Mutating a nanobody against ribosomal protein bS6

The target is small ribosomal subunit protein bS6 from Clostridia: MDRKYEMVYILNPTLSDEELAAVTERIKTNVENTSATIDNVDDWGRKRLAYEIDDQKEGNYTVMSFSADAEAPKEIERLMKITDGVMRFLIVRQPA

The starting binder is a nanobody, numbered sequentially along its chain: EVQLVESGGGLVQAGGSLRLSCVASGIIIERNIMAWYRQPPGNERDWVATIIDNSPMYADSVKGRFTVSRDNAKNTLYLQMNSLEPEDTATYYCWDNFNRIWGQGTLVTVSS

Here is the predicted structure of the unmutated complex.
């Protein structure tokens, strides 16, 4: 039984366009490998941060919507924590 | 130290409105990822709304009824709740994503 989730993540703004694309594809692949289905990926672009993260005052924000069972978000969170270029992320579940 | 203090909860009749406040201390909330969650009686804590910079995201069940905002001068996050339903009854919590801290919660009870 699948649930709907939203994940926002912030990528290091010093990554080149090629590196951003590679990290984005790695995140997509990692999410899909948990049996999640990606419903949408929305690039919110570069935004200022309230606090410096990894010595950066800005970050590239992306919002991904995905559908998955209840166990997938835990694994996705683990994978996001070890993905180079990801400065911060948040996964929320859309309540039924 | 970082602290979040929610207020504004109370008893309200269905169809009514409330505005919740979350006053932050020890951090500056401007452009932070902040969220509201709620825990209905006997249930798990559910996501309600997130604000990223000035861009809000909402749970489907509250879209069009709830509005998240922040007042940077007061270092305060708000949740304006309109057209309240009994199903909105819960303890509402403020969440700071960067520091991974919760407030103590404020109880909202919606009677029919």
């Amino acid at each position: 039984m699948d649930r709907k989730y939203e994940m926002v993540y912030i990528l290091n703004p010093t990554l080149s366009d090629e590196e951003l694309a590679a990290v984005t594809e790695r995140i997509k692949t990692n999410v899909e490998n948990t049996s999640a289905t990606i419903d949408n990926v929305d690039d919110w672009g570069r935004k200022r941060l309230a606090y410096e993260i990894d010595d950066q005052k800005e970050g590239n924000y992306t919002v991904m919507s995905f559908s998955a069972d209840a166990e997938a978000p835990k694994e996705i969170e683990r994978l996001m924590k070890i993905t180079d270029g990801v400065m911060r992320f948040l996964i929320v579940r859309q309540p039924a | 130290e970082v602290q979040l203090v929610e207020s504004g909860g109370g008893l309200v009749q269905a169809g009514g409105s409330l505005r919740l406040s979350c006053v932050a201390s020890g951090i500056i909330i401007e452009r932070n990822i902040m969220a509201w969650y709620r825990q209905p009686p006997g249930n798990e804590r559910d996501w309600v709304a997130t604000i990223i910079d000035n861009s809000p995201m909402y749970a489907d069940s509250v879209k069009g009824r709830f509005t998240v905002s922040r007042d940077n001068a007061k270092n305060t996050l708000y949740l304006q709740m309109n057209s309240l339903e009994p199903e909105d009854t819960a303890t509402y919590y403020c969440w700071d994503n960067f520091n991974r801290i919760w407030g103590q919660g404020t109880l909202v009870t919606v009677s029919s």

The site centres on target strands bearing Glu6, Val8, Ile10, Tyr61, Val63, Arg88, Phe89, Leu90 and Val92, bordered by Trp44, Arg48 and the loop residues Gln94 and Pro95. All structures and binding effects here are computed, and only experiments could confirm them. Each design is made from and compared with the baseline, the best sequence so far, which stays unless beaten.

1. N97G removes a CDR3 side chain that grazes target Phe89 and Leu90. The design is predicted to bind worse. It has no reliable pose, and such light contacts explain little, though glycine may loosen the loop.

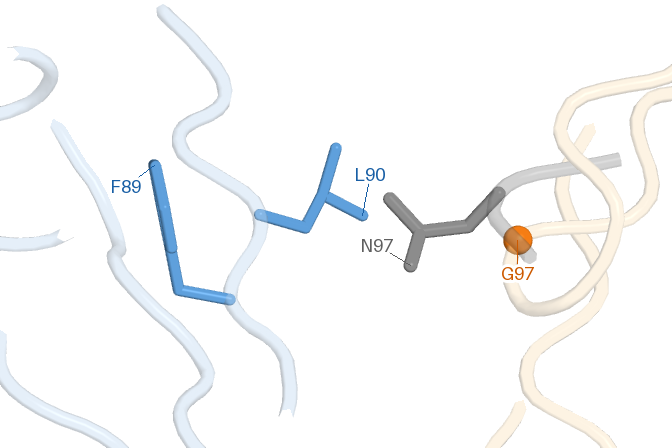
N97G near target Phe89 and Leu90, with the old side chain gray, the new one orange and target residues blue. Here and below, any dashes link polar atoms that lie close in one sampled model; a bond that most other predictions lack is treated as absent in the text.

2. M57Y replaces a CDR2 methionine lying against target Glu6, Trp44 and Val63. This is expected to reduce affinity. No dependable pose emerges; perhaps a rigid ring fits poorly where a flexible chain did.

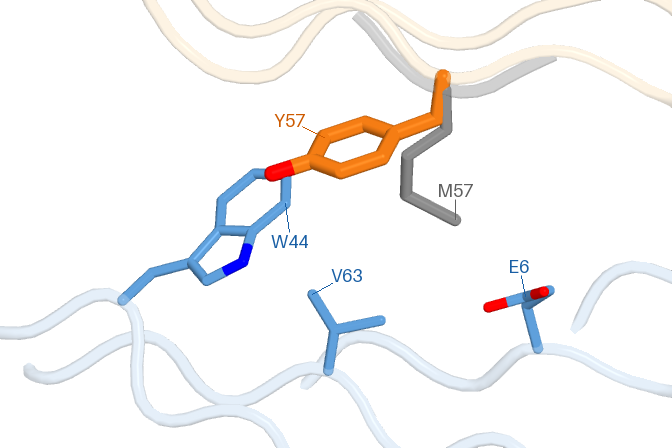
M57Y, overlaid on the earlier pose, with target Glu6, Trp44 and Val63.

3. S55M lengthens a CDR2 serine that rests on target Trp44. The mutation is predicted to boost binding and enters the baseline. Met55 reaches target Val8, Trp44, Tyr61 and Val63, probably burying hydrophobic surface that serine could not cover. The pose also shifts: binder Ile33 gains contact with target Leu90, while binder Asp46 loses its salt bridge to target Arg93.

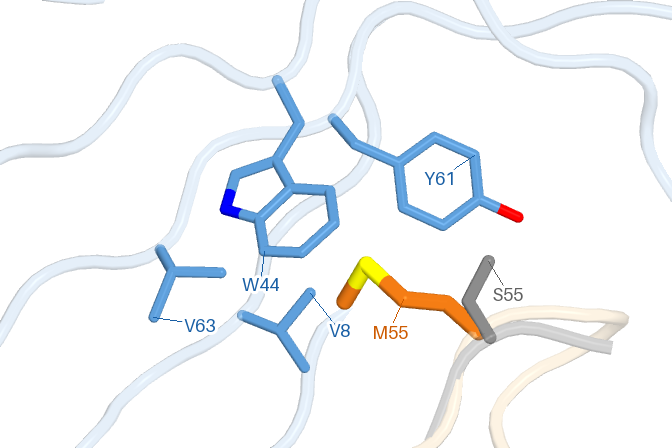
S55M, with the old binder overlaid on the new pose, beside target Val8, Trp44, Tyr61 and Val63.

4. D53E+M57A alters two CDR2 residues. Asp53 touches target Leu49 and Ala50, hydrogen-bonds to Tyr61 and forms a salt bridge with Arg88, while binder Met57 now lies on target Glu6 and Val8. The design is expected to be a much weaker binder and cannot be placed confidently. Glutamate keeps the charge but may overshoot its partners, and alanine gives up packing; either could be responsible.

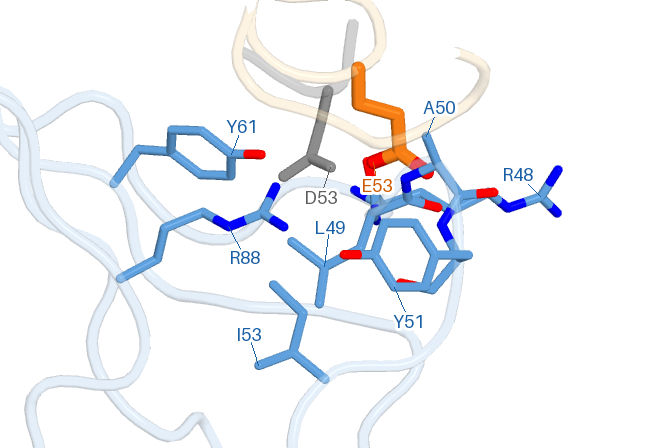
D53E, overlaid on the earlier pose, with target Leu49, Ala50, Tyr61 and Arg88.

5. Y58F+A59I changes the end of CDR2, where Tyr58 makes a backbone hydrogen bond to target Gln94 and Ala59 sits against target Pro95. The pair is predicted to diminish binding, and the pose is uncertain. Phenylalanine could keep a backbone bond, so crowding by isoleucine is plausible, though not isolated here.

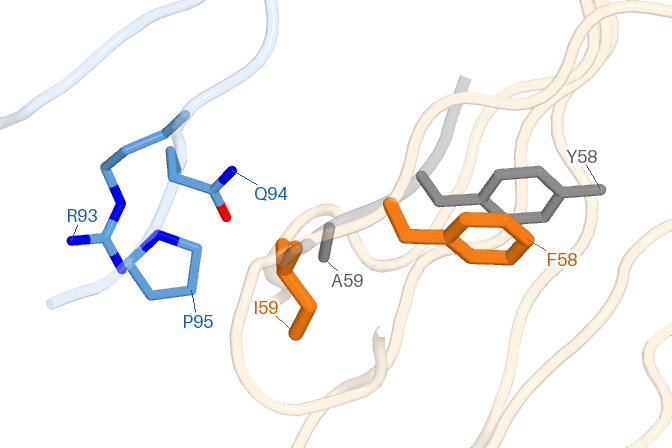
Y58F+A59I near target Arg93, Gln94 and Pro95.

6. R31D+I33T changes CDR1, where Arg31 touches target Tyr51 and makes a backbone hydrogen bond to it, and Ile33 covers target Arg88 and Leu90. The design is predicted to bind worse. Asp31 still touches Tyr51, but its backbone bond moves to Arg88, and Thr33 retains only Leu90. Binder Tyr58 also loses its bond to target Gln94. Thinner hydrophobic packing may contribute.

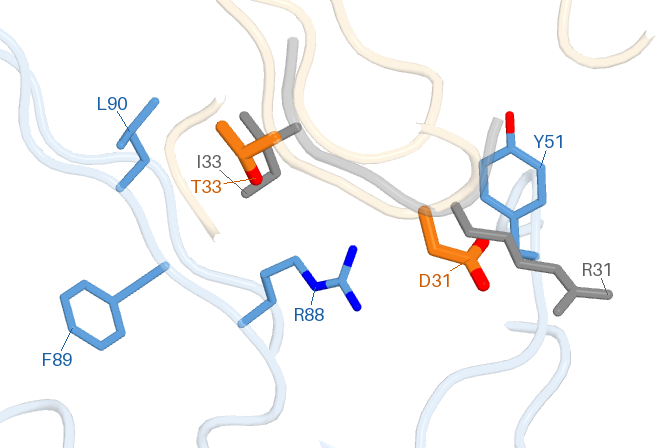
R31D+I33T with target Tyr51, Arg88, Phe89 and Leu90.

7. N32I+D53I replaces Asn32, which brushes target Tyr51 and Arg88, and Asp53, the partner of target Tyr61 and Arg88. Together they are expected to reduce affinity sharply. No reliable pose is found. Isoleucine can form neither of Asp53's polar bonds, a likely cost, although the CDR1 mutation may add to it.

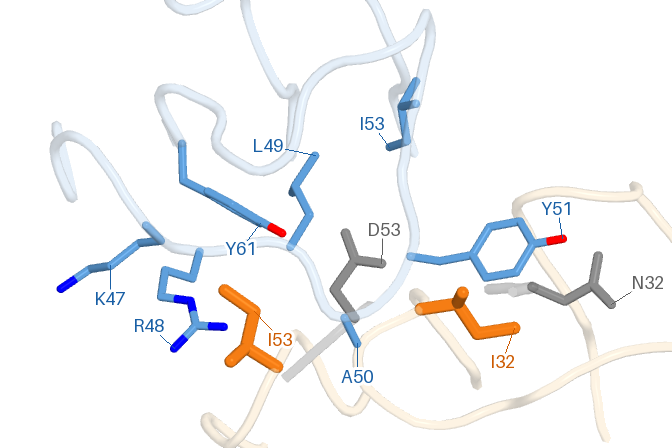
N32I+D53I near target Leu49, Ala50, Tyr51 and Tyr61.

8. N54G strips a CDR2 side chain that only skims target Arg48 and Ala50. Predicted binding is essentially unchanged, so the baseline stays. Gly54 makes no lasting contact and binder Asp53 loses touch with target Ala50, suggesting that this edge contributes little.

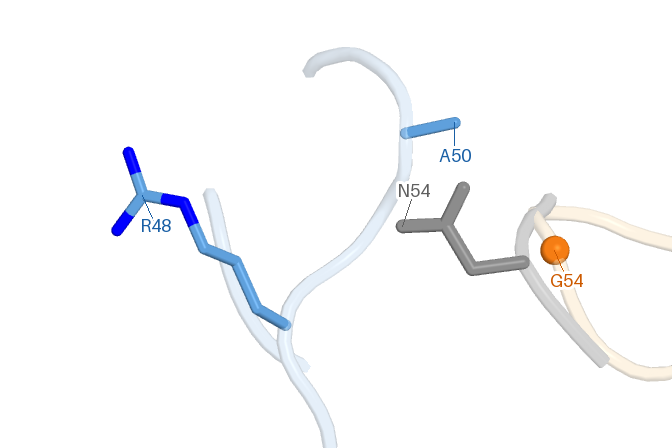
N54G beside target Arg48 and Ala50.

9. I52W+D53Y puts aromatic rings in place of Ile52, which lies on target Val8, Ile10 and Arg88, and its polar neighbour Asp53. The design is predicted to bind far worse, with no trustworthy pose. The rings may be too bulky, and tyrosine lacks the charge to pair with target Arg88.

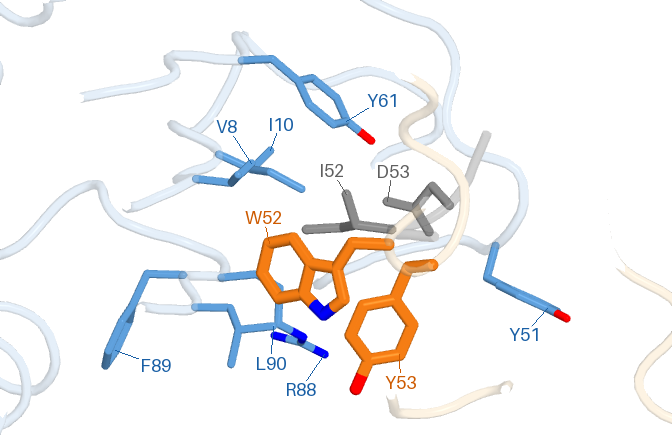
I52W+D53Y with target Val8, Ile10, Tyr61 and Arg88.

10. F98D replaces a CDR3 phenylalanine that has no stable target contact in the current pose. It is expected to enhance affinity and joins S55M in the baseline. Asp98 forms a salt bridge with target Arg88. That charge pairing apparently outweighs two lost contacts, binder Ile52 with target Arg88 and binder Met57 with target Glu6.

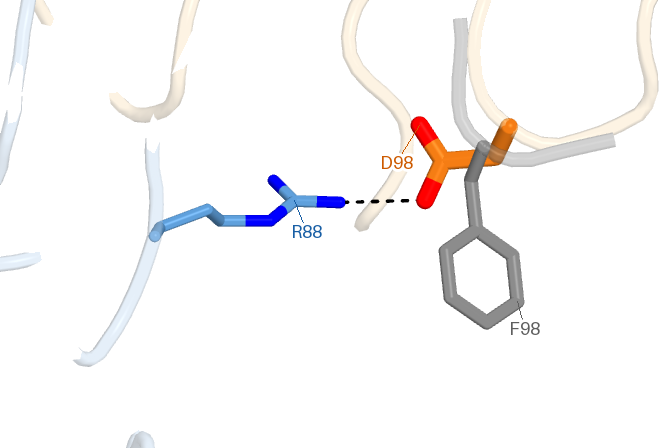
F98D beside target Arg88.

11. N54L replaces Asn54, which now hydrogen-bonds to the backbone of target Arg48 and touches Ala50. The design is predicted to bind about as well as the baseline and is not kept. Leu54 retains only the Ala50 contact, so the hydrogen bond seems dispensable.

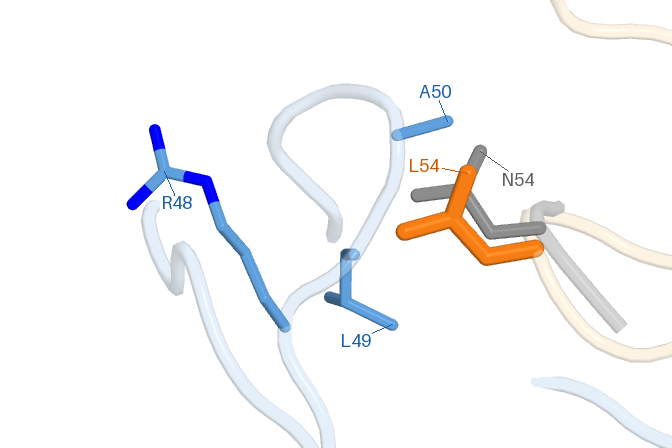
N54L with target Arg48, Leu49 and Ala50.

12. T50L+N97F enlarges two binder residues at target Leu90, which Thr50 rests on and Asn97 grazes. A weaker binder is expected. Leu50 touches target Leu90 and Val92, Phe97 lies on Leu90, and binder Met57 regains target Glu6. The added contacts do not explain the decline.

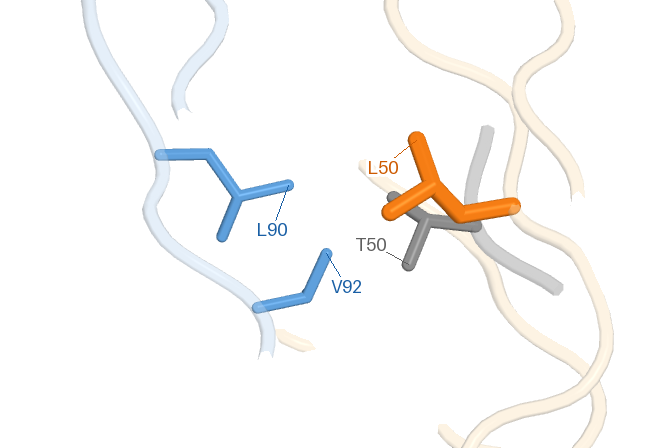
T50L, from T50L+N97F, with target Leu90 and Val92.

13. N54S shortens the asparagine bonded to the backbone of target Arg48. No appreciable change in affinity is predicted, and the baseline stands. Ser54 has no persistent target contact, which again suggests a permissive position.

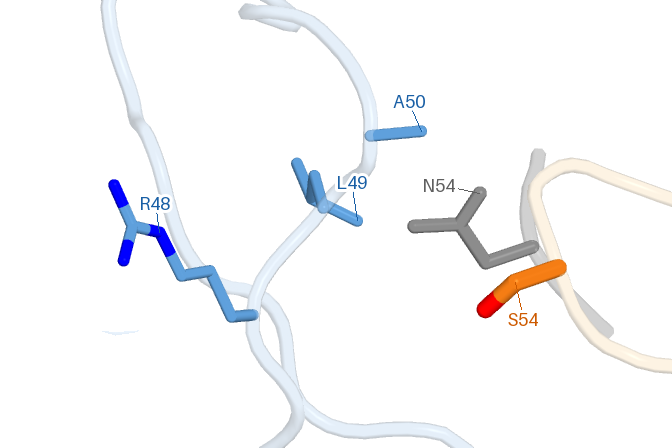
N54S near target Arg48, Leu49 and Ala50.

14. T50F puts a ring in place of the threonine on target Leu90. The mutation is predicted to diminish binding. Yet Phe50 touches target Val8, Leu90 and Val92, and binder Glu44 gains a salt bridge to target Arg3. As with leucine, more contact brings no benefit, perhaps because bulk here disturbs the surrounding fit.

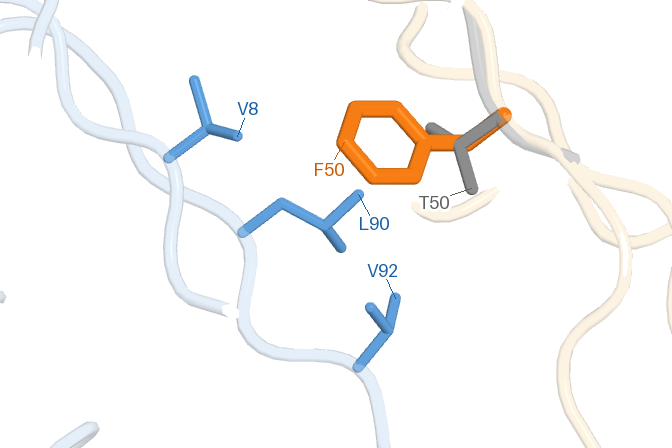
T50F with target Val8, Leu90 and Val92.

15. A59K swaps the small alanine against target Pro95 for a long, charged residue. It is expected to reduce affinity greatly. Lys59 still touches Pro95, so the contacts offer no explanation. Taken with design 5, the result suggests there is little room here.

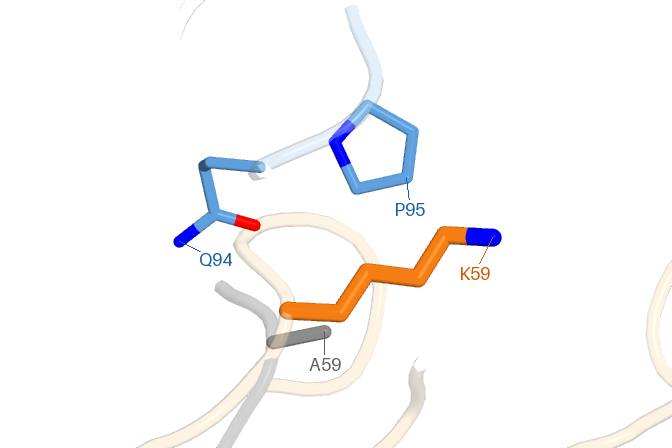
A59K beside target Gln94 and Pro95.

16. I52L+N54V changes Ile52, on target Val8 and Ile10, and Asn54, at target Arg48 and Ala50. Predicted binding stays about level, and neither mutation is kept. Leu52 holds only Ile10 and Val54 only Ala50. Position 52 seems to tolerate a similarly sized aliphatic residue.

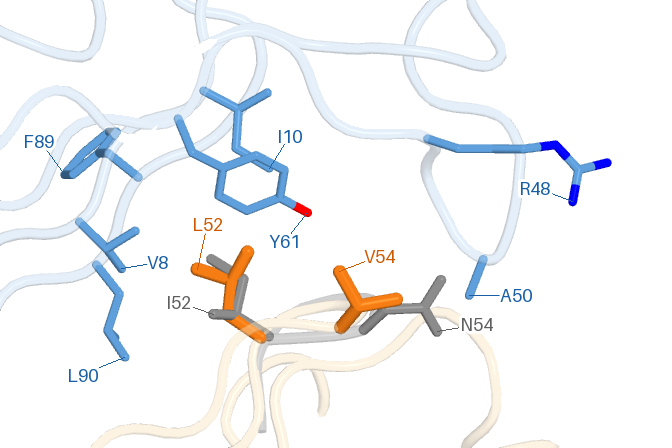
I52L+N54V with target Val8, Ile10, Arg48 and Ala50.

17. P56L+M57R replaces Pro56, which makes no steady target contact, and Met57, which touches target Val8. The design is predicted to bind better and becomes the baseline. Arg57 forms a salt bridge with target Glu6 and lies against Val63, while Leu56 stays clear of the target. Binder Ile33 and Asn97 gain contacts with target Phe89, and binder Asp60 no longer sits near the like-charged target Glu6, although binder Thr50 and Ile52 lose some packing. The salt bridge, which tyrosine and alanine could not offer, is a likely contributor, but removing proline may also reshape the loop.

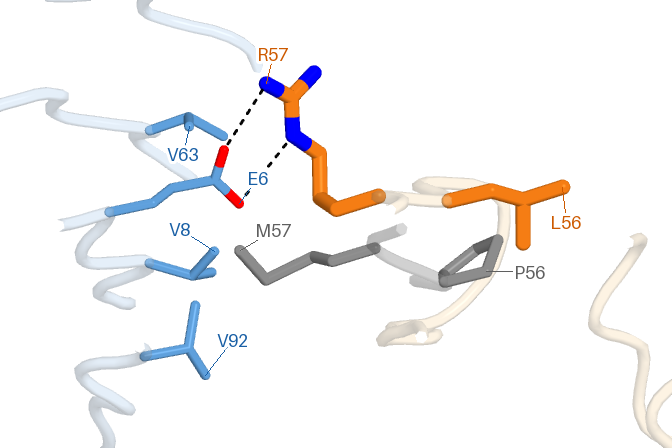
P56L+M57R with target Glu6, Val8, Val63 and Val92.

The best design carries S55M+P56L+M57R+F98D. It has a confidently modelled interface and is predicted to bind far better than the starting nanobody: EVQLVESGGGLVQAGGSLRLSCVASGIIIERNIMAWYRQPPGNERDWVATIIDNMLRYADSVKGRFTVSRDNAKNTLYLQMNSLEPEDTATYYCWDNDNRIWGQGTLVTVSS

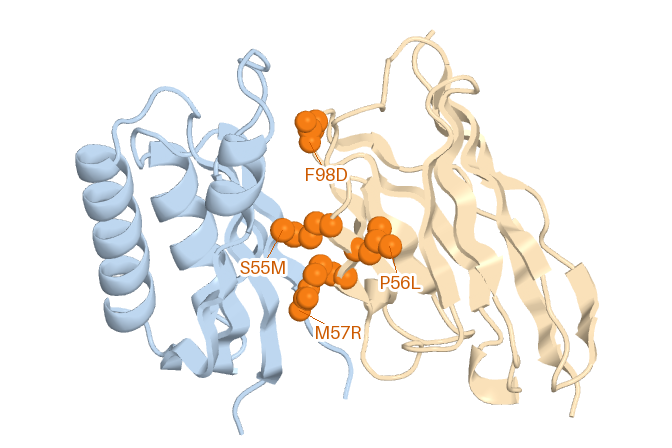
The final complex, with the target pale blue, the binder pale orange and side chains that differ from the start as orange spheres.

For this target, the predictions favor hydrophobic packing on the strands, flanked by matched charges. Binder position 55 is best served by a long, nonpolar chain such as methionine against target Trp44, Tyr61 and Val63. Aliphatic residues suit position 52, over target Val8 and Tyr61, and position 33, over target Arg88, Phe89 and Leu90. Aspartate at 98 pairs with target Arg88, and arginine at 57, tested only alongside Leu56, pairs with target Glu6.

The predictions also favor keeping binder Asp53, which bonds to target Tyr61, though its replacements were all tested with a second mutation. Binder Asn97, bonded to the backbone of target Phe89, and the small Ala59, against target Pro95, are likewise best retained. Position 54 accepts varied side chains. The changes to avoid are bulk at 50 or 59, glycine at 97, tyrosine at 57 and paired aromatic rings at 52 and 53.